# Supplementary Note: Residue Edits in a Minibinder Against an AMIN-like Domain-Containing Protein

The target is the AMIN-like domain-containing protein from Demequina sp. PMTSA13. All structures and outcomes described here are computed predictions; none was measured in an experiment.

Target sequence: MTMRVARHDCFDRWVMEFTGSGPAPGWSVTPYGASTFLVDPSGEPLSPPLEGTASLDVAFGAWYDGTPLDQSAYAGPLVLRPGDTTEILEVRLISGFEGISHAAIGLAEPRPYKVAWLTDPVRLVIDVSTA

Starting binder sequence: SKKLKKIVKKLIKLVKGSKDLVKAMEMSYKALVRLVKEGADEDTIRQAIDYFKFYAGIKGVSDEDVKEVFKDYYDLYKDELGIDSEFFEKLFNN

Structure prediction before any mutation:
Amino acid sequence: MTMRVARHDCFDRWVMEFTGSGPAPGWSVTPYGASTFLVDPSGEPLSPPLEGTASLDVAFGAWYDGTPLDQSAYAGPLVLRPGDTTEILEVRLISGFEGISHAAIGLAEPRPYKVAWLTDPVRLVIDVSTA
Amino acid sequence: SKKLKKIVKKLIKLVKGSKDLVKAMEMSYKALVRLVKEGADEDTIRQAIDYFKFYAGIKGVSDEDVKEVFKDYYDLYKDELGIDSEFFEKLFNN
């Protein structure tokens, strides 16, 4: 699986693209109005700190036959710092508890966002408003 | 402590014997206690609460059962926390 970030006219888009087929993985997206990001399960602050003044915690699990996702299945950089986006400053992929992965999205400020699950290929898409 | 052992036994049943999930939920609560004592902001405290809920959700534990265990841990740590249960219930429900 891979991830990418791109600037669009009215939003910044983050995408996690999954390989294979099957039912959608469990996922959640939780916004926070602080730059402090806790590493699970220890609850220790992420170091170095996530860039920005707000964050999204994107948690997702394994979805192929119940096998947990881990960073060994990921093909790409663990940290993205896009140079051309407005609100998404950093995305840091974190291996959490037992193959539950987190994408910590550092935001310049708290913003509305939309989440979409797409197919062909399977993608988790987050659009952060820049308007 | 005897109170902690009772909570852990209840939690083991709720998460279908997963000792790793019990440990993760316990660590999240200890982080919560630490953050409160350190004067962390409300959003950081809420993140620790959200991890507690997230781990229970992996085994499909009901919101009602998660809330009950959360209250059991509150009663265990309430003297150390120094805040009332109404504040925690507000954060838990948000």

## D20->N + Y51->K + G82->K

The starting design served as the first working design. On the binder's helix 2, D20 touched the target's F97 and E98, placing its negative charge close to that of E98. On helix 3, Y51 hydrogen-bonded to the backbone of the target's L38 and touched L38, D40 and H102. G82, in a loop, had no lasting target contact. The variant was superior by the score, and all three edits were carried forward. N20 now hydrogen-bonded to E98, while K51 kept the L38 backbone bond, touched V39 and formed a salt bridge with D40. K82 stayed clear of the target. Easing the charge clash at E98 and pairing a lysine with D40 probably both suited this acidic edge, though the edits were not separated.

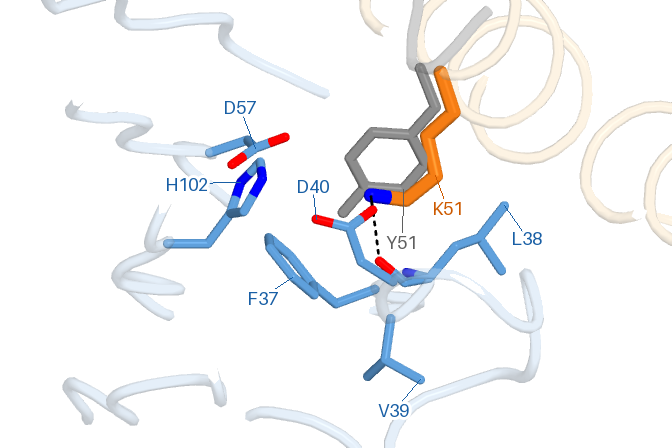
Close-up of Y51->K, with the old side chain gray, the new one orange and the target's F37, L38, V39, D40, D57 and H102 blue. Only one of the repeated predictions is pictured each time, with dashes for its possible hydrogen bonds; the text goes by what most predictions agree on, which may be fewer bonds.

## Q47->I + D50->N + K51->P

These three edits sat along helix 3. In the working design, Q47 rested against the target's Y32, F37 and L38 and hydrogen-bonded to the backbone of T36 and L38. D50 hydrogen-bonded to Y32, and K51 held its bond to the L38 backbone and its salt bridge with D40. Predicted binding was far weaker, and the working design was kept. The model found no placement it could trust, so new contacts cannot be described. One likely factor is that isoleucine and proline side chains cannot form the polar bonds that Q47 and K51 had supplied.

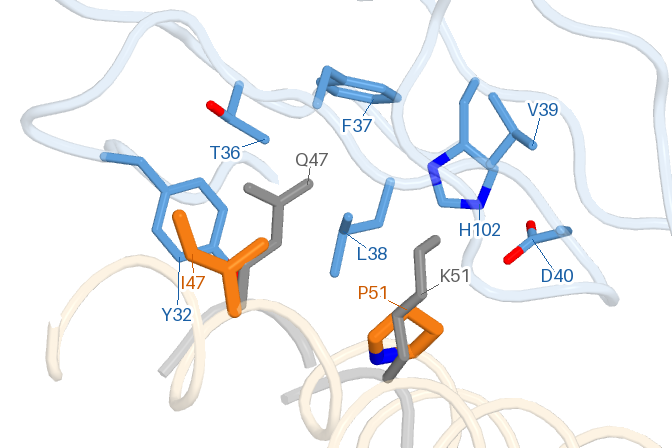
Close-up of Q47->I and K51->P laid onto the earlier design's pose, with the target's Y32, T36, F37, L38, V39, D40 and H102.

## R46->I + K51->Y + F54->R

R46, on helix 3, hydrogen-bonded to the backbone of the target's P31 and lay against Y32. K51 bridged to D40, and F54 sat against A59 and I100. The edits removed one positive charge, restored the starting tyrosine at position 51 and put a new charge at position 54. The calculation strongly disfavored the combination, which was dropped. Its pose was too uncertain to read. A charged arginine probably fits poorly where phenylalanine had met the nonpolar A59 and I100, but the share of each edit is unknown.

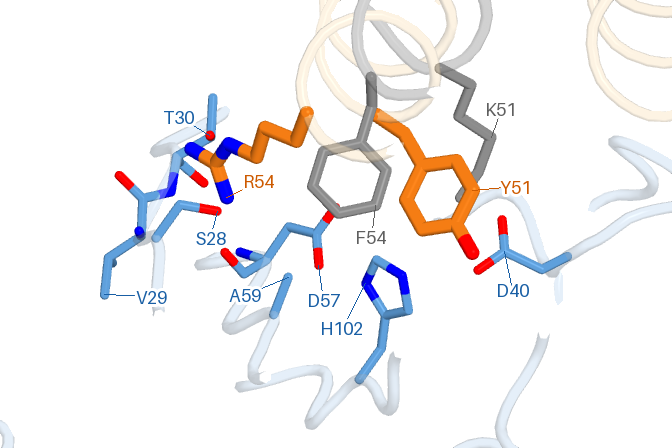
Close-up of K51->Y and F54->R laid onto the earlier design's pose, with the target's S28, V29, T30, D40, D57, A59 and H102.

## D41->E + Q47->Y

D41, in the loop before helix 3, only grazed the target's A34. Q47 made the contacts with Y32, F37 and L38 already described, along with its bonds to the backbone of T36 and L38. This variant was inferior by the score, though not drastically so, and neither edit was kept. Y47 still touched Y32, F37 and L38 and bonded to the L38 backbone, but the bond to T36 was gone. E41 came only marginally near G33. Elsewhere, K51 lost V39 and F54 lost A59, while I58 gained E98. The bulkier tyrosine may have disturbed its neighbors, although D41->E changed alongside it.

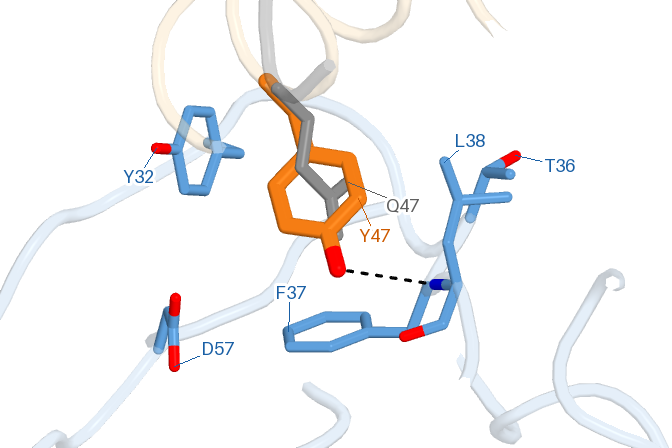
Close-up of Q47->Y, with the target's Y32, T36, F37, L38 and D57.

## L21->N + A24->V + Y55->S

On helix 2, L21 touched the target's E98 and A24 touched F97. On helix 3, Y55 hydrogen-bonded to D40 and lay against D40 and F97. The triple edit was expected to hurt binding badly, and the working design stood. V24 gained contacts with P41, E98 and I100 while keeping F97, and its own backbone hydrogen-bonded to E98. N21 and S55, however, had only marginal contact with the target. The N20 bond to E98 and the D43 bond to the G33 backbone also disappeared, while K51 gained a salt bridge with D57. Serine is much smaller than tyrosine and has no ring, which may explain part of the loss around D40 and F97.

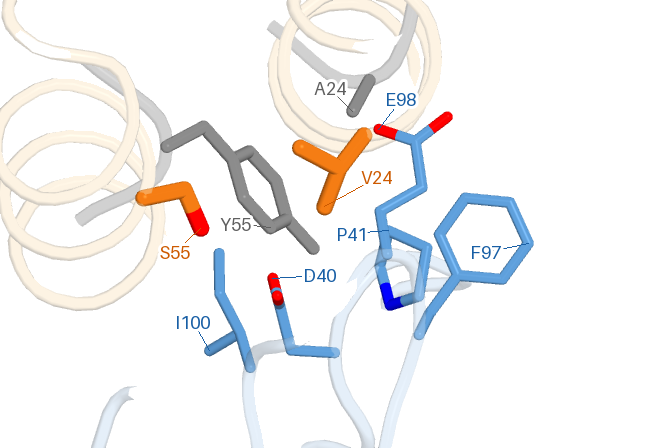
Close-up of A24->V and Y55->S, with the old binder laid onto the new pose and the target's D40, P41, F97, E98 and I100.

## T44->H + A48->L + D50->E

All three residues were on helix 3. T44 lay against the target's T36, A48 came just within reach of L38, and D50 hydrogen-bonded to Y32. The edits enlarged each side chain, with D50->E keeping the negative charge. By the score the variant was greatly inferior, and it was set aside. No dependable arrangement emerged, so the fate of the Y32 bond is unknown. Added bulk at several neighboring positions is a plausible cause, but the test cannot say which one mattered.

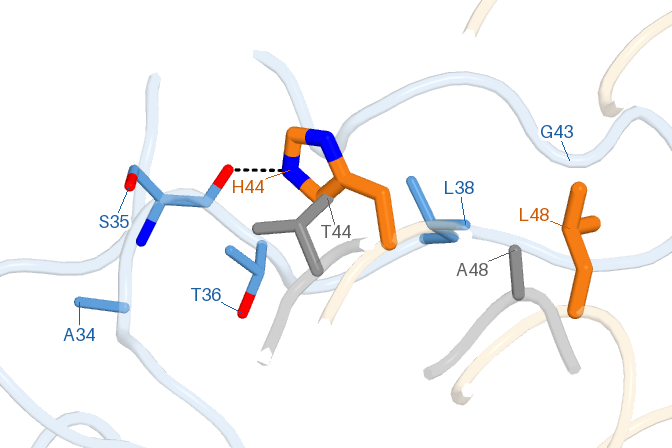
Close-up of T44->H and A48->L, with the target's A34, S35, T36, L38 and G43.

## M27->R + A31->M

Both edits fell on helix 2, facing the loop that carries the target's S42 and G43. M27 touched S42, and the small A31 sat against G43. The pair was predicted to weaken binding severely, leaving the working design unchanged. The model could not position this variant reliably. Methionine is far larger than alanine and may not fit beside G43, while M27->R also added a charge; the two effects cannot be told apart here.

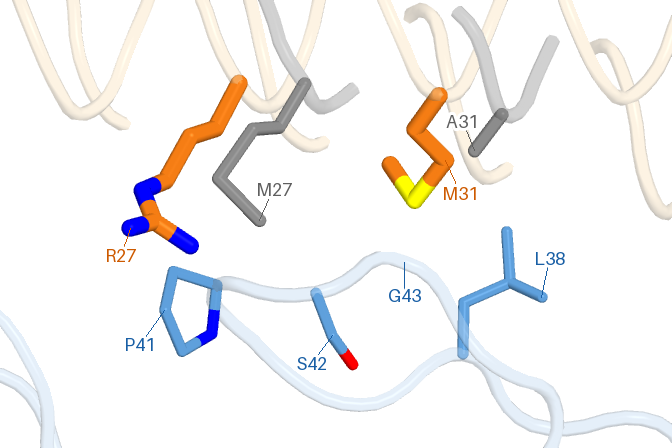
Close-up of M27->R and A31->M, with the target's L38, P41, S42 and G43.

## L21->A + D50->P + K51->E

L21 touched the target's E98 from helix 2. On helix 3, D50 hydrogen-bonded to Y32, and K51 paired with D40 while bonding to the L38 backbone. The calculation disfavored this variant by a wide margin, and nothing was carried forward. With no trustworthy pose, the new contacts remain unknown. K51->E would replace an attraction to D40 with a repulsion between like charges, a likely contributor alongside the proline placed within a helix.

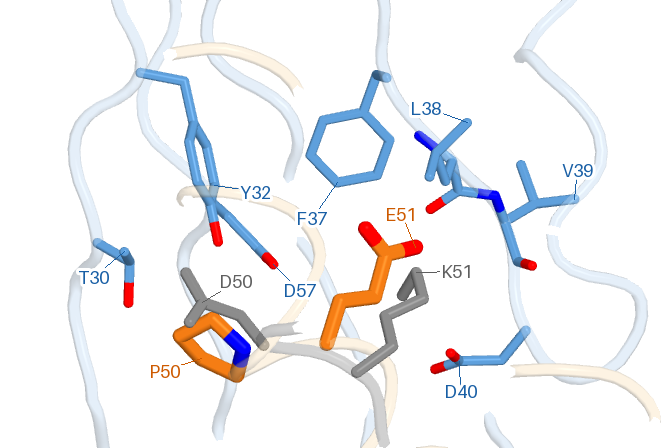
Close-up of D50->P and K51->E laid onto the earlier design's pose, with the target's T30, Y32, F37, L38, V39, D40 and D57.

## L21->K + R46->L + I58->L

Here L21, touching the target's E98, became a lysine. R46, bonded to the P31 backbone and resting on Y32, became a leucine, and I58, near the end of helix 3 against I100, changed to its isomer. Predicted binding was much weaker, so the edits were discarded. Again the modelled complex was too unsettled for contacts to be read. Leucine cannot replace the hydrogen bond made by R46's side chain, which may account for some of the drop. The possible charge attraction between K21 and E98 evidently did not rescue the combination.

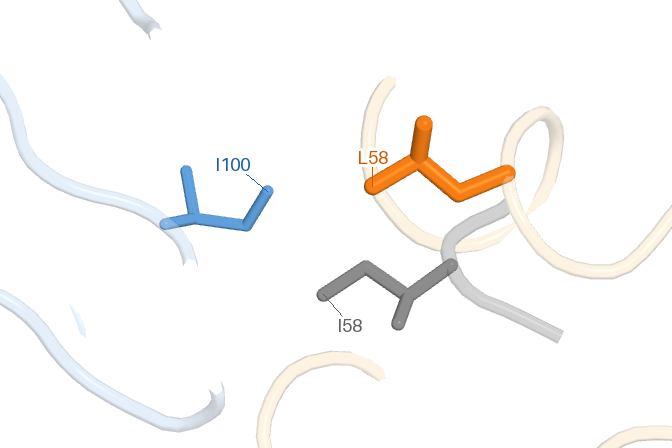
Close-up of I58->L, with the target's I100.

## L21->A + S28->G

On helix 2, L21 lay against the target's E98, and S28 came only fleetingly near P41. Both edits trimmed side chains. The result was a plain loss by the score, and the working design was retained. A21 had only slight contact with E98, and G28 stayed at the margin of P41. K51 exchanged its V39 contact for a closer one with D40, and Y55 gained E98. Alanine's smaller side chain probably covers less of the target than leucine did, though the glycine may also have mattered.

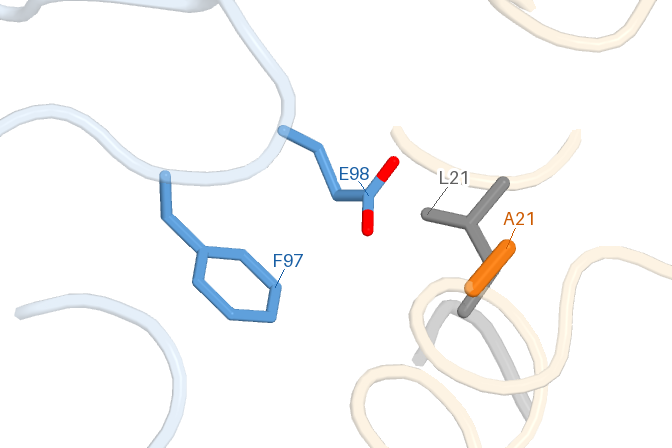
Close-up of L21->A, with the target's F97 and E98.

## Q47->T + D50->M + K51->T

This variant altered the same three helix 3 positions as the earlier Q47->I + D50->N + K51->P. Q47 bonded to the backbone of the target's T36 and L38, D50 to Y32, and K51 to the L38 backbone and D40. The edits were expected to hurt greatly, and none was adopted. No pose was firm enough to interpret. Threonine is polar but shorter than glutamine or lysine and carries no charge to pair with D40, so partial polarity may not have been enough.

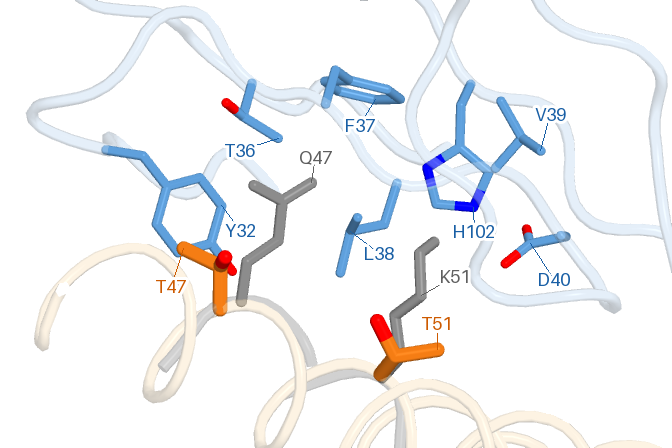
Close-up of Q47->T and K51->T laid onto the earlier design's pose, with the target's Y32, T36, F37, L38, V39, D40 and H102.

## R34->F + F54->H

R34, on helix 2, formed a salt bridge with the target's E44. F54, on helix 3, sat against A59 and I100. The variant was inferior by a clear but not extreme margin, and the working design remained in place. F34 found no lasting contact, and H54 kept I100 but lost A59. K51 also lost its L38 backbone bond and its V39 contact. Phenylalanine has no charge with which to answer E44, a likely part of the cost, although the histidine was tested with it.

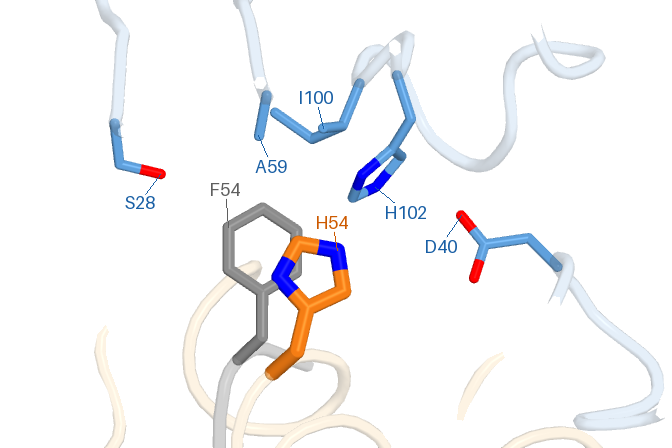
Close-up of F54->H, with the target's S28, D40, A59, I100 and H102.

## T44->V + E89->D

T44, on helix 3, touched the target's T36. E89, on helix 5, had no lasting contact with the target. This pair was favored by the calculation, and both edits joined the working design. V44 kept T36 and added L38, whereas D89 remained away from the interface. Valine is close to threonine in size but less polar, which probably suits the nonpolar L38. Any contribution from E89->D is not visible in the contacts.

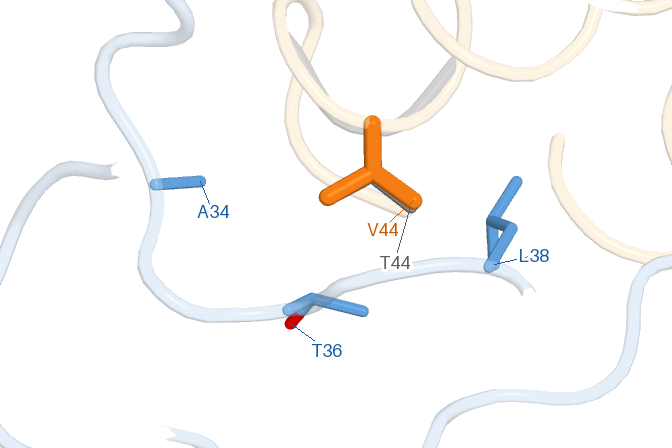
Close-up of T44->V, with the target's A34, T36 and L38.

## L32->M + D72->E + S85->I

None of these residues, on helices 2, 4 and 5 respectively, had a lasting target contact. The variant was predicted to strengthen binding, a plain gain, and all three edits were carried forward. The new side chains also stayed off the target. N20 gained contact with E98 beyond its hydrogen bond, while L35 lost L38 and Q47 lost F37. These mixed changes do not explain the gain.

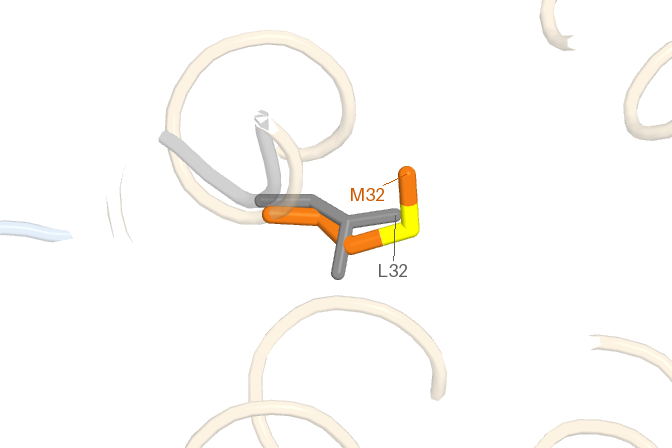
Close-up of L32->M, where no target residue lies close enough to be drawn.

## R34->T + A48->L + I58->V

R34 bonded to the backbone of the target's G43 and paired with E44. A48 lay at the fringe of L38, and I58 touched I100. The combination was vastly inferior by the score, and the working design was untouched. The model gave no reliable placement. Threonine, short and uncharged, cannot reproduce R34's salt bridge, a probable factor among the three edits.

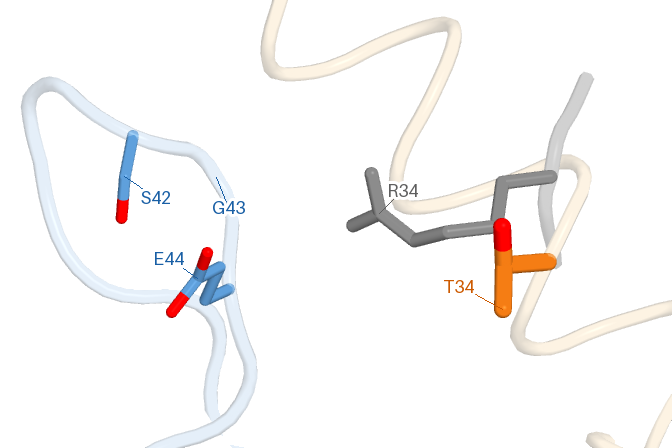
Close-up of R34->T, with the target's S42, G43 and E44.

## R46->E + D50->N

R46 bonded to the backbone of the target's P31 and touched Y32. D50 both hydrogen-bonded to Y32 and lay against it. Predicted binding was far weaker, and both edits were rejected. E46 still touched Y32 but lost the P31 bond. N50 kept its hydrogen bond to Y32 without the broader contact, and N20 no longer lay against E98. Reversing the charge at position 46 may have been costly, but D50->N cannot be cleared.

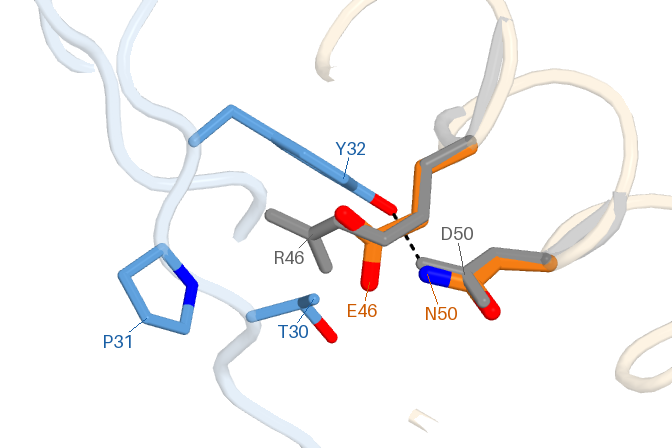
Close-up of R46->E and D50->N, with the target's T30, P31 and Y32.

## A24->V + A31->G

These helix 2 alanines touched the target's F97 and G43, respectively. The double edit was strongly disfavored by the calculation, so both alanines stayed. V24 kept F97 and reached P41, but G31 had no lasting contact. N20 lost its contact with E98, M27 lost P41, and R34 lost its bond to the G43 backbone. Glycine has no side chain beyond hydrogen, which probably left G43 uncovered. The extra contact from V24 did not make up for these losses.

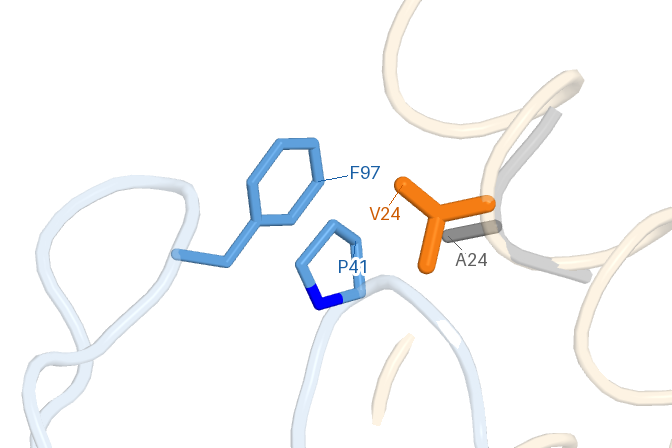
Close-up of A24->V, with the target's P41 and F97.

## The overall best design

The best design combined D20->N, Y51->K, G82->K, T44->V, E89->D, L32->M, D72->E and S85->I. Its predicted binding was far stronger than that of the starting design.

Final binder sequence: SKKLKKIVKKLIKLVKGSKNLVKAMEMSYKAMVRLVKEGADEDVIRQAIDKFKFYAGIKGVSDEDVKEVFKEYYDLYKDELKIDIEFFDKLFNN

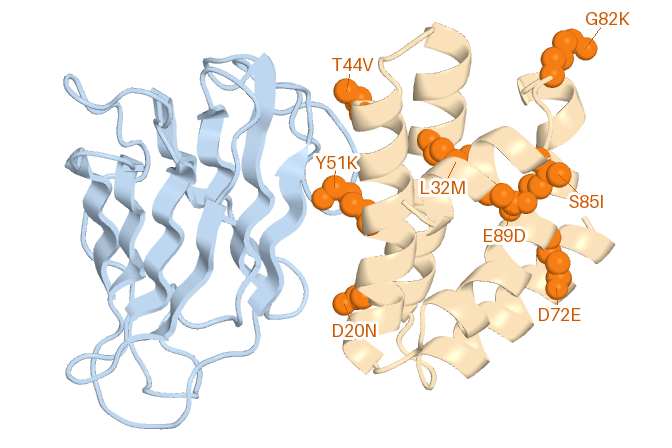
The whole final complex, with the target pale blue, the binder pale orange and the side chains that differ from the start shown as orange spheres.

## What this target wants from a binder

The predictions favor two neighboring helices, 2 and 3, that match charge, polarity and size to a varied surface. At position 51, lysine suits the target's D40 and the L38 backbone; proline, tyrosine, glutamate and threonine all appeared in heavily losing combinations. Arginine is favored at position 34, facing E44 and G43, and at position 46, facing P31 and Y32. No replacement at either position helped, though each was tested in company.

Q47 and D50 are best left as polar partners for the T36 and L38 backbone and for Y32. Tyrosine at position 47 kept some contacts but still came with a loss. At position 20, the uncharged asparagine appears preferable to an aspartate beside E98.

Nonpolar side chains are favored at position 54, against A59 and I100, and at position 58, against I100. Even the conservative changes at I58 came in losing combinations. Leucine at position 21 and tyrosine at position 55 also look worth keeping, and valine at position 44 suits T36 and L38. Small alanines at positions 24 and 31 are favored near F97 and G43: both larger and smaller replacements at position 31 accompanied large losses.

The calculations advise against negative charge near D40 or E98, and against trading backbone-bonding side chains for ones that cannot bond. Most edits were tested together, so these preferences are stronger for the combinations than for any single residue. The gain from edits away from the interface remains unexplained.